# Substitutions in a minibinder against a hemerythrin-like protein

The site studied here, on a hemerythrin-like domain-containing protein from Pseudomonadota, posed a problem of mixed chemistry. Its helices present nonpolar and aromatic side chains among acidic and basic ones, so a binder has to shield the former from water without leaving charges buried and unpaired. Variants of a 63-residue minibinder were compared in rounds, each built from the current lead and judged against it. All structures and binding outcomes were predicted by computation, and none was measured experimentally.

Target sequence: MPQIEHFQAIEWEESMATGIDSIDKQHHYLVETLQEMNTKLLDDDSEILLSHVVKDLLGYALMHFETEEALMQRYDYATACPEEAQAHIAQHRDFSHQVVTVRDQLREGQKVSRVEILRFLNHWLRDHVLGIDQSLGRFLREKMR

Starting binder: MTDVEQLVARNRRIMKRLMKKNGIDPGELPPVPADLFDGDDDEDFDRAFEYFKPIFHKYADLL

The predicted pose of the binder on its target:
Amino acid sequence: MPQIEHFQAIEWEESMATGIDSIDKQHHYLVETLQEMNTKLLDDDSEILLSHVVKDLLGYALMHFETEEALMQRYDYATACPEEAQAHIAQHRDFSHQVVTVRDQLREGQKVSRVEILRFLNHWLRDHVLGIDQSLGRFLREKMR
Amino acid sequence: MTDVEQLVARNRRIMKRLMKKNGIDPGELPPVPADLFDGDDDEDFDRAFEYFKPIFHKYADLL
Repeated sequence: MPQIEHFQAIEWEESMATGIDSIDKQHHYLVETLQEMNTKLLDDDSEILLSHVVKDLLGYALMHFETEEALMQRYDYATACPEEAQAHIAQHRDFSHQVVTVRDQLREGQKVSRVEILRFLNHWLRDHVLGIDQSLGRFLREKMR
Repeated sequence: MTDVEQLVARNRRIMKRLMKKNGIDPGELPPVPADLFDGDDDEDFDRAFEYFKPIFHKYADLL
């Protein structure tokens, strides 16, 4: 039986919780969305499906980033933690640029590796949530008391 | 105006502009739920996200 090319599919873990309810609910949704994307793209080679799910994920991710960045602004995260705030926003911009690049490649009919896309998305989301989002969550919990 | 009110207004304006450019009646955009802004910051951001999810899904190709 041929070995299916694989990536580490994201699963929700308790350590992903930041303690900020809106952020945690949005992270749950993004994890679930990516899990559905992993399943759909393994079962269906349609480029139309790939294009649609990439755009769908981009919309949800951008709204989620706006939520986090609005909270950063409201509680003056950039003043309190300037290097962390800059790094956090840079991660959001890097993700957005990479997904927009994939969207544009698909619009132009270029062949894109769905395994590489899925590996990137699953790895990025896990690292972002377990990494820099925890720092933001810790800061927000202190400020929101 | 709260940060969530500004976020909702801006994203609705963007979606209406995209809809209009693509021949879709901007009035088809669902109305903002009356209770969206009734909570604390955390609750309001959650409701804004739930409001936009089906919109982004339906109009993904305009993004």

Substitutions always refer to the binder.

## Round 1: Asp42Arg and Lys53Arg

With Asp42Arg and Lys53Arg, both in helix 2, the binder was predicted to bind worse than the starting design. One substitution reversed a charge and the other enlarged a basic side chain. Neither design could be placed reliably on the target, so contacts could not explain the difference, and the starting design remained the lead.

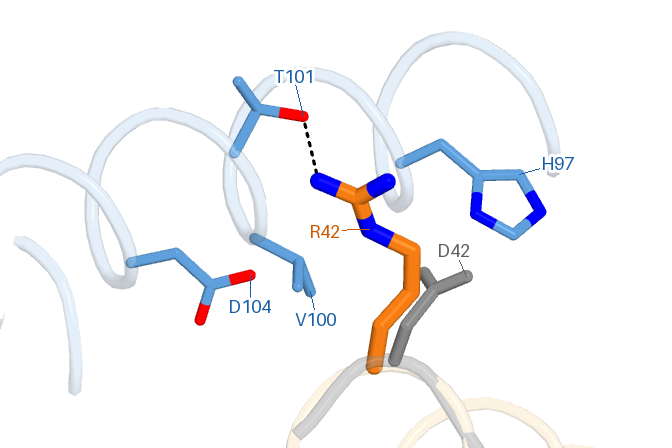
Asp42Arg near target His97, Val100, Thr101 and Asp104, with the old binder overlaid on the new pose, the old side chain in gray, the new one in orange and target residues in blue. Each close-up shows one of several predicted models, with close polar atoms joined by dashes; the text goes by what most predictions agree on, which may be fewer bonds.

## Round 2: Asp41Ile

Asp41Ile, in helix 2, strengthened the modelled interaction and was carried forward. The previously uncertain binder now took a defined position, with Ile41 against target Arg74. Isoleucine probably suited the nonpolar stem of that arginine, which offers a packing surface despite its charged tip.

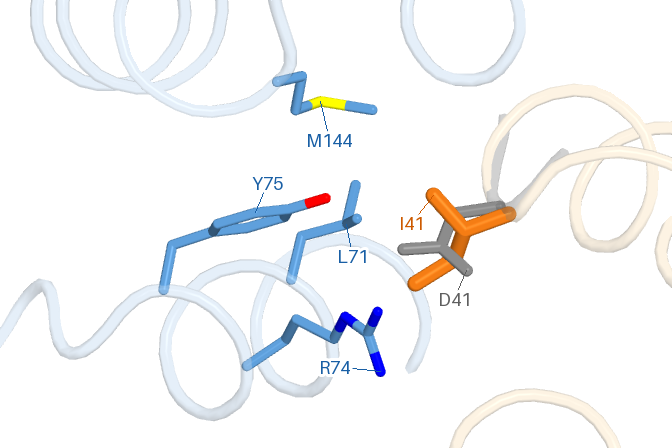
Asp41Ile beside target Leu71, Arg74, Tyr75 and Met144.

## Round 3: Phe49Gly and Ala60Glu

Combining Phe49Gly and Ala60Glu in helix 2 caused a large predicted loss. In the current lead, Phe49 lay against target Gln26, Tyr29 and Met63, and Ala60 against target Lys55 and Asp56. The variant had no dependable placement. Glycine removed an aromatic ring and favors helices poorly, while glutamate added charge near an acid, so either could have contributed.

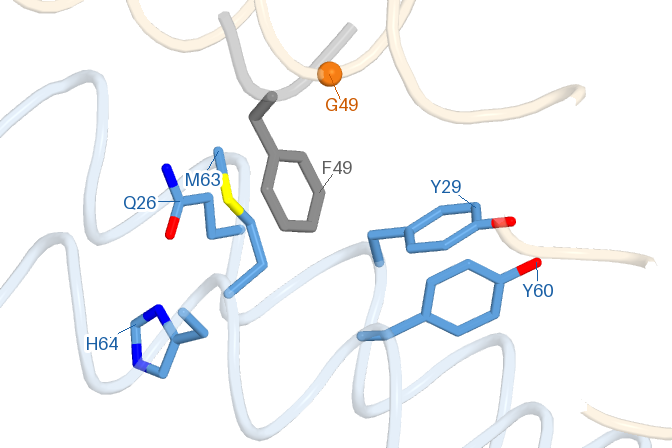
Phe49Gly overlaid on the earlier pose, with target Gln26, Tyr29 and Met63.

## Round 4: Phe49Asn and Lys53Phe

Phe49Asn with Lys53Phe sent computed binding sharply down. Both original residues had touched target Tyr29, and the variant's position became uncertain. A small polar amide was plausibly a poor replacement for the ring at 49, although its effect could not be separated from the change at 53.

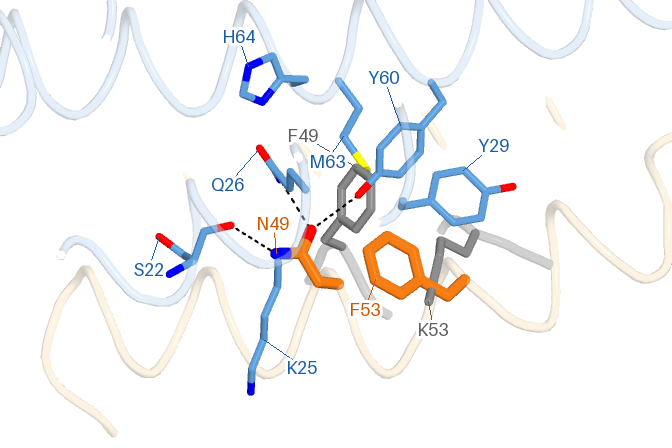
Phe49Asn and Lys53Phe with target Gln26, Tyr29, Tyr60 and Met63.

## Round 5: Phe45Trp

Phe45Trp, in helix 2, was expected to reduce affinity greatly. Phe45 had nestled against target Thr67, Ala70 and Leu71, whereas the tryptophan variant could not be positioned with confidence. The larger indole probably exceeded the space available on this patch.

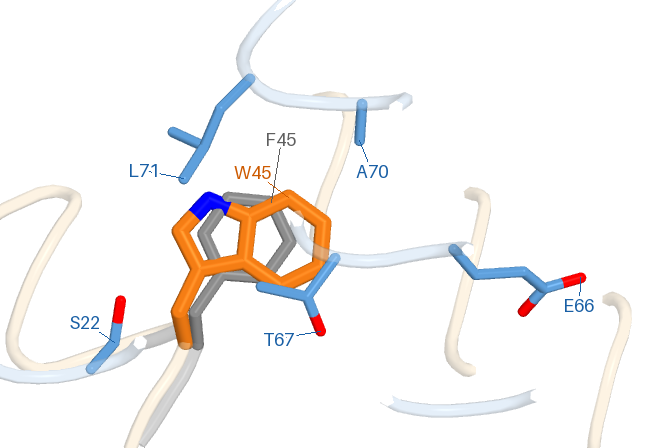
Phe45Trp overlaid on the earlier pose, with target Thr67, Ala70 and Leu71.

## Round 6: Asp3Glu and Asp46Thr

Asp3Glu in helix 1 and Asp46Thr in helix 2 together gave a large predicted gain, and both were kept. Asp3 had formed a salt bridge with target Arg74, while Glu3 rested against target Ala70 and Arg74 without one. Asp46 had paired with target Lys25, while Thr46 only grazed target Asp21, Ser22 and Lys25.

The gain thus came despite the loss of salt bridges, which often contribute little when exposed to water. Removing an acid near target Asp21 may have helped, but neither substitution was tested alone.

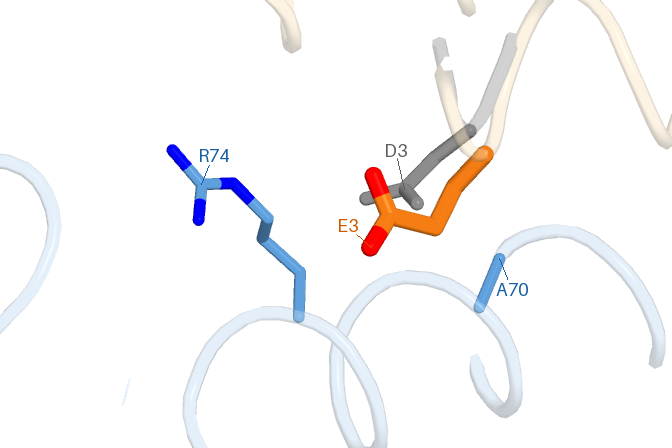
Asp3Glu beside target Ala70 and Arg74.

## Round 7: Leu7Pro and Ala60Leu

The variant carrying Leu7Pro and Ala60Leu was predicted to bind far worse. Leu7 had contacted target Met63 and Glu66, and Ala60 had met target Asp56, but no reliable complex emerged after the change. Proline may have disrupted helix 1, leucine may have crowded the interface at 60, or both.

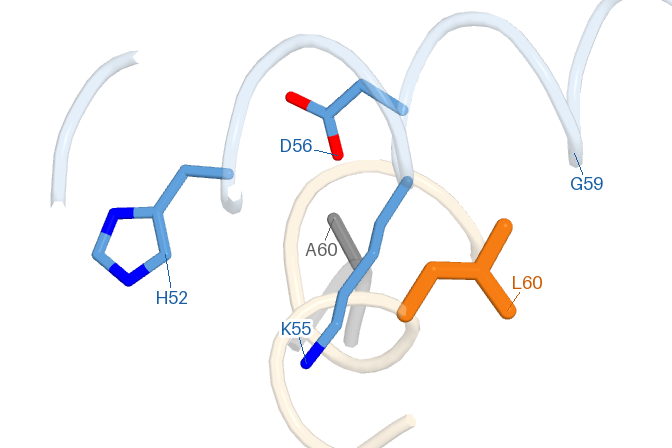
Ala60Leu with target His52, Lys55, Asp56 and Gly59.

## Round 8: Thr46Gln and Ala48Met

Thr46Gln and Ala48Met, both in helix 2, weakened the modelled interaction. Glancing contacts became fuller ones, with Gln46 against target Lys25 and Met48 against target Met63. Binder Asn11 also reached that methionine, but Leu7 left it, and Glu3 left target Ala70. The added bulk may have shifted helix 1, so that closer contact in one place was paid for in another.

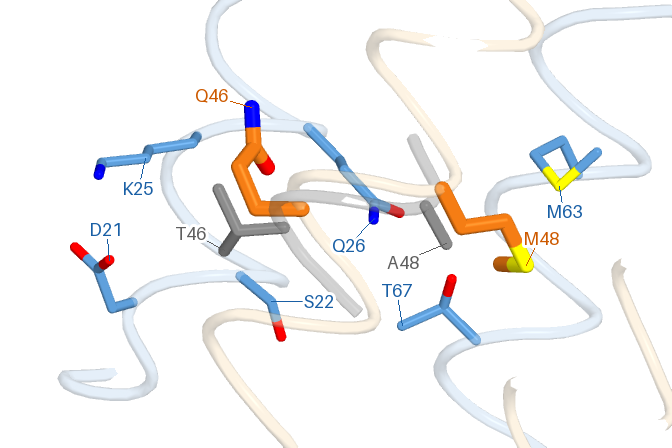
Thr46Gln and Ala48Met with target Asp21, Ser22, Lys25 and Met63.

## Round 9: Asn11Arg and Ala60Arg

Asn11Arg in helix 1, together with Ala60Arg, lowered computed binding. At position 11, a hydrogen bond to target Glu66 became a salt bridge. Position 60 exchanged its contact with target Asp56 for packing and hydrogen bonding with target His52.

Nearby, binder Asp61 traded its backbone hydrogen bond to target Lys55 for a salt bridge, and binder Leu63 lost contact with that lysine. Glu3 also moved off target Ala70. The new ion pairs apparently did not repay what was lost.

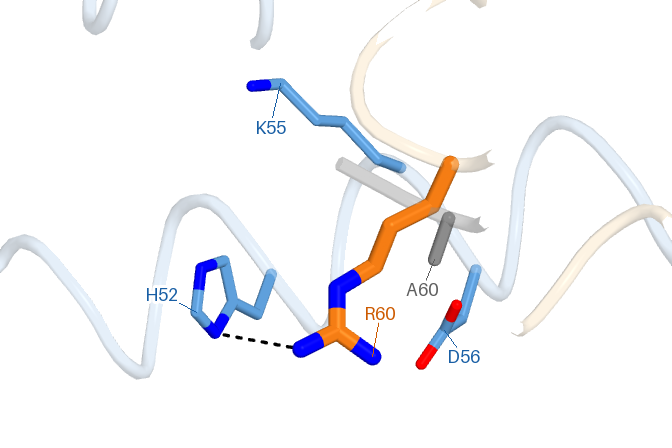
Ala60Arg beside target His52, Lys55 and Asp56.

## Round 10: Phe45Tyr

Phe45Tyr produced a large predicted loss. The ring still met target Thr67, Ala70 and Leu71, while binder Glu3 gave up target Ala70 and formed a salt bridge with target Arg74. These modest changes did not explain the size of the loss. The added hydroxyl may have been crowded or buried without a partner, consistent with a snug site that also disfavored tryptophan.

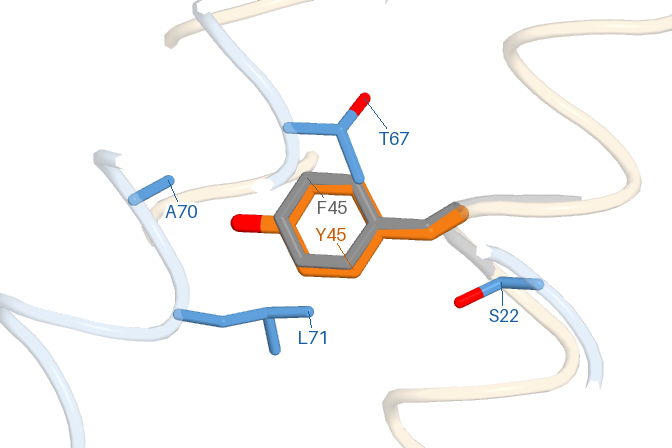
Phe45Tyr with target Ser22, Thr67, Ala70 and Leu71.

## Round 11: Glu3Pro

Glu3Pro left computed binding essentially unchanged, and the current lead kept Glu3. Proline only brushed target Ala70 and Arg74, where glutamate had made fuller contact, suggesting that this contact mattered little. Proline is also commonly tolerated at the start of a helix.

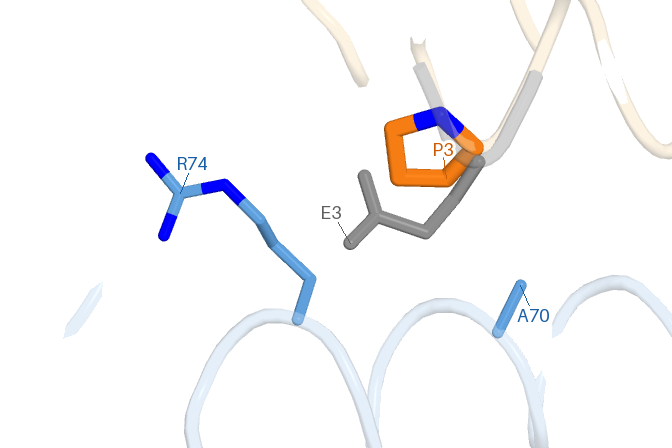
Glu3Pro beside target Ala70 and Arg74.

## Round 12: Lys53Arg

On its own, Lys53Arg was expected to reduce affinity. Arginine preserved both the positive charge and the contact with target Tyr29, and it also reached target Tyr60. The contacts offered no clear reason for the loss, although its direction agreed with round 1.

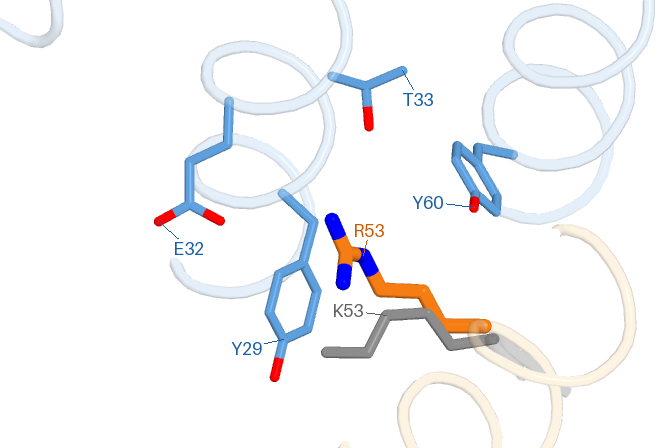
Lys53Arg with target Tyr29, Glu32, Thr33 and Tyr60.

## Round 13: Ile41Tyr

Ile41Tyr made the modelled interaction much weaker. In the current lead, Ile41 sat against target Leu71 and Arg74, whereas the variant had no well-defined position. Taken with round 2, this suggested a preference for a compact nonpolar side chain over either an acid or a long aromatic one.

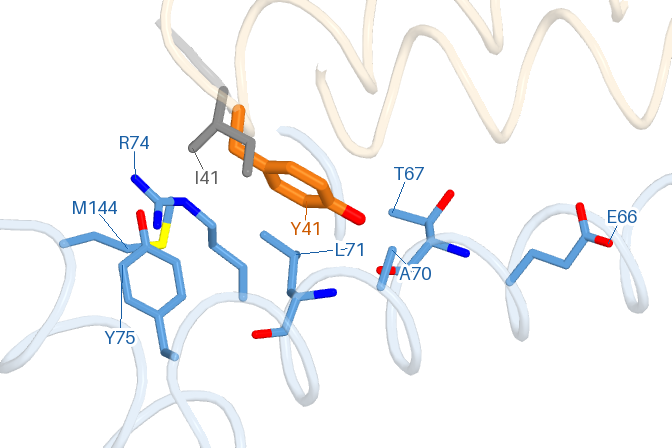
Ile41Tyr overlaid on the earlier pose, with target Leu71, Arg74, Tyr75 and Met144.

## Round 14: Ala60Phe

With Ala60Phe, the binder was predicted to bind far worse. The position's contact shifted from target Asp56 to Lys55, and binder Asp61 lost its backbone hydrogen bond to that lysine. Alanine probably allowed the end of helix 2 to approach closely. The earlier losses with glutamate, leucine and arginine here fitted that reading, though each involved a second substitution.

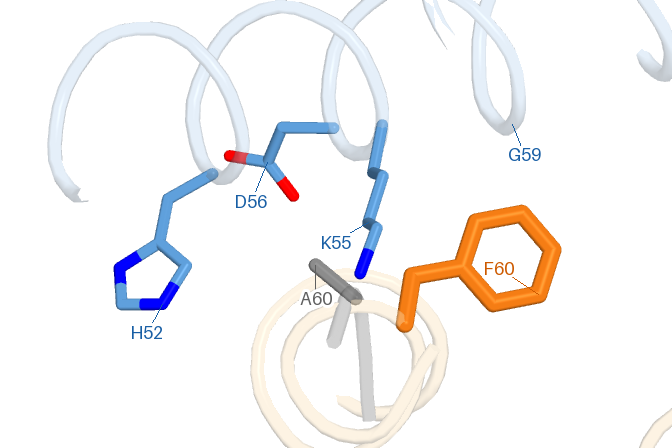
Ala60Phe with target His52, Lys55, Asp56 and Gly59.

## Round 15: Leu7Asn

Leu7Asn brought a predicted loss. Leucine's packing against target Met63 and Glu66 gave way to a hydrogen bond with that glutamate. Elsewhere, binder Thr46 settled against target Lys25 and Glu3 left target Ala70. A hydrogen bond competing with water was probably worth less than nonpolar cover for the methionine.

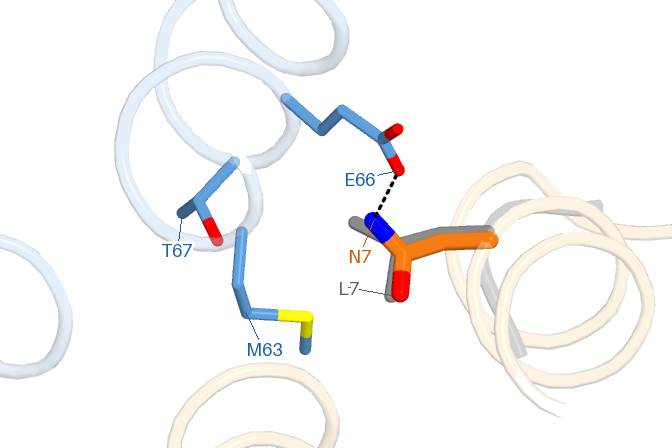
Leu7Asn beside target Met63, Glu66 and Thr67.

## Round 16: Phe45Trp and His57Tyr

Pairing Phe45Trp with His57Tyr in helix 2 drove computed binding steeply down. Phe45 had occupied its patch around target Ala70, and His57 had lightly touched target His52, Asp56 and Tyr60. The variant could not be placed reliably. Because Phe45Trp alone had done the same in round 5, little could be inferred about tyrosine at 57.

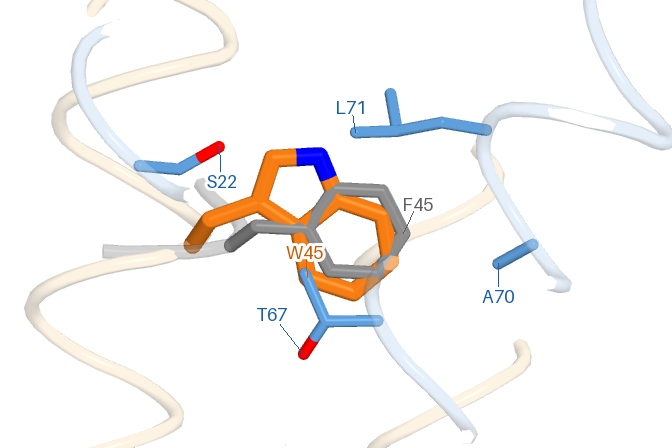
Phe45Trp with target Ser22, Thr67, Ala70 and Leu71.

## Round 17: Phe56Leu

Phe56Leu, in helix 2, was expected to enhance affinity and joined the current lead. Like phenylalanine, leucine lay against target Gly59, Tyr60 and Met63. Binder His57 gained a hydrogen bond to target Tyr60 and Asn11 gained contact with target Met63, although Glu3 left target Ala70. The smaller side chain may have let its neighbors seat more closely while preserving nonpolar contact.

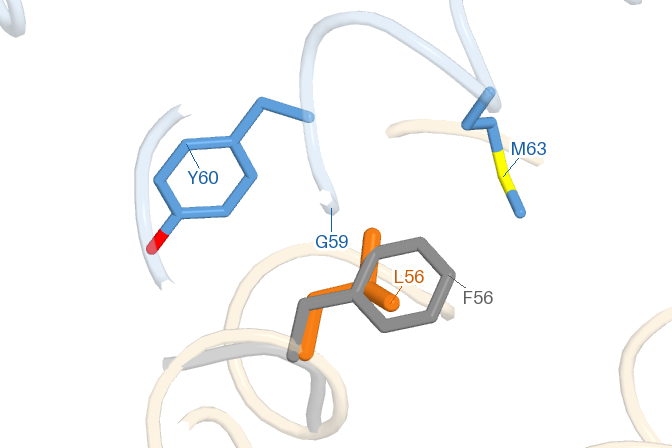
Phe56Leu beside target Gly59, Tyr60 and Met63.

## Round 18: Asp42Pro

Asp42Pro greatly weakened the modelled interaction and was not kept. Despite the nearby negative charge of target Asp21, binder Asp42 had hydrogen-bonded to the target backbone at Asp21 and Ser22 and to the Ser22 side chain, while also touching target Met144. Proline retained only the methionine contact, and binder Ile41 lost target Leu71. The missing hydrogen bonds were a likely cause, perhaps compounded by proline's rigid backbone.

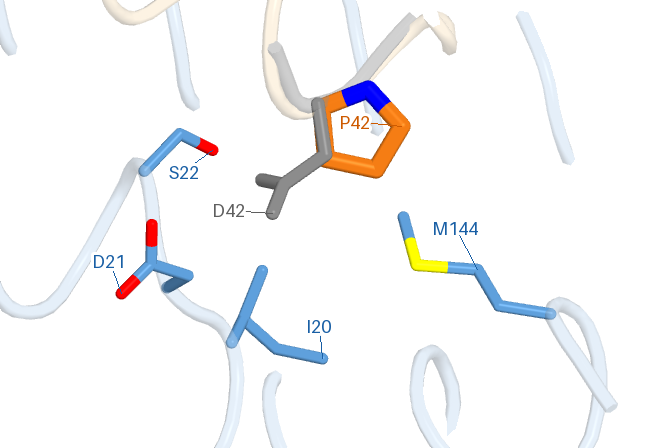
Asp42Pro with target Ile20, Asp21, Ser22 and Met144.

## Asp3Glu, Asp41Ile, Asp46Thr and Phe56Leu together

The best design overall came from round 17 and carried these four substitutions. It was predicted to bind far better than the starting design, with a confidently modelled interface.

Final binder: MTEVEQLVARNRRIMKRLMKKNGIDPGELPPVPADLFDGDIDEDFTRAFEYFKPILHKYADLL

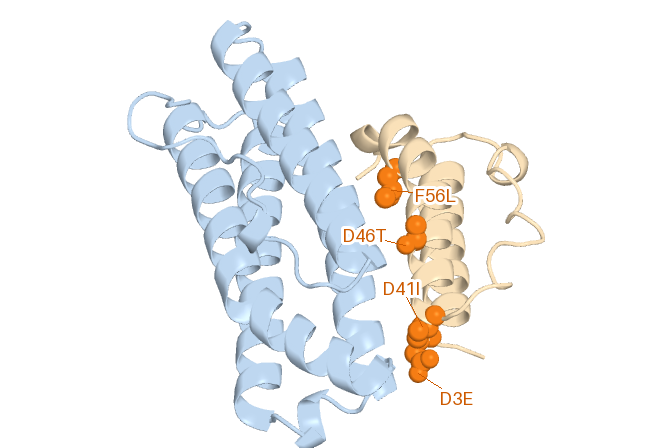
The final complex, with the target in pale blue, the binder in pale orange and side chains that differ from the start as orange spheres.

## What the predictions favored

The predictions favored a nonpolar face on binder helix 2 with closely matched side-chain sizes. Isoleucine at 41 met target Leu71 and Arg74, phenylalanine at 45 met target Thr67, Ala70 and Leu71, leucine at 56 met target Gly59, Tyr60 and Met63, and a small alanine at 60 met target Asp56. Binder Phe49 and Phe52 also covered target Met63, although the former was changed only in pairs and the latter never. On helix 1, leucine was preferred to asparagine at 7, while position 3 tolerated proline.

Around this face, the favored design kept a hydrogen-bonding aspartate at 42 for target Asp21 and Ser22, a small neutral threonine at 46, and lysine at 53 against target Tyr29. Binder Arg10 and Asn11 engaged target Glu66, while binder His57, Asp61 and Leu63 reached target His52, Lys55, Asp56, Tyr60 and Arg107 between them. None of these last five binder positions was varied alone.

The predictions disfavored larger rings at 45, aromatic bulk at 41 or 60, proline at 42 and arginine at 53. Added salt bridges were no guarantee of a predicted gain, and a close fit of the nonpolar face appeared to matter more.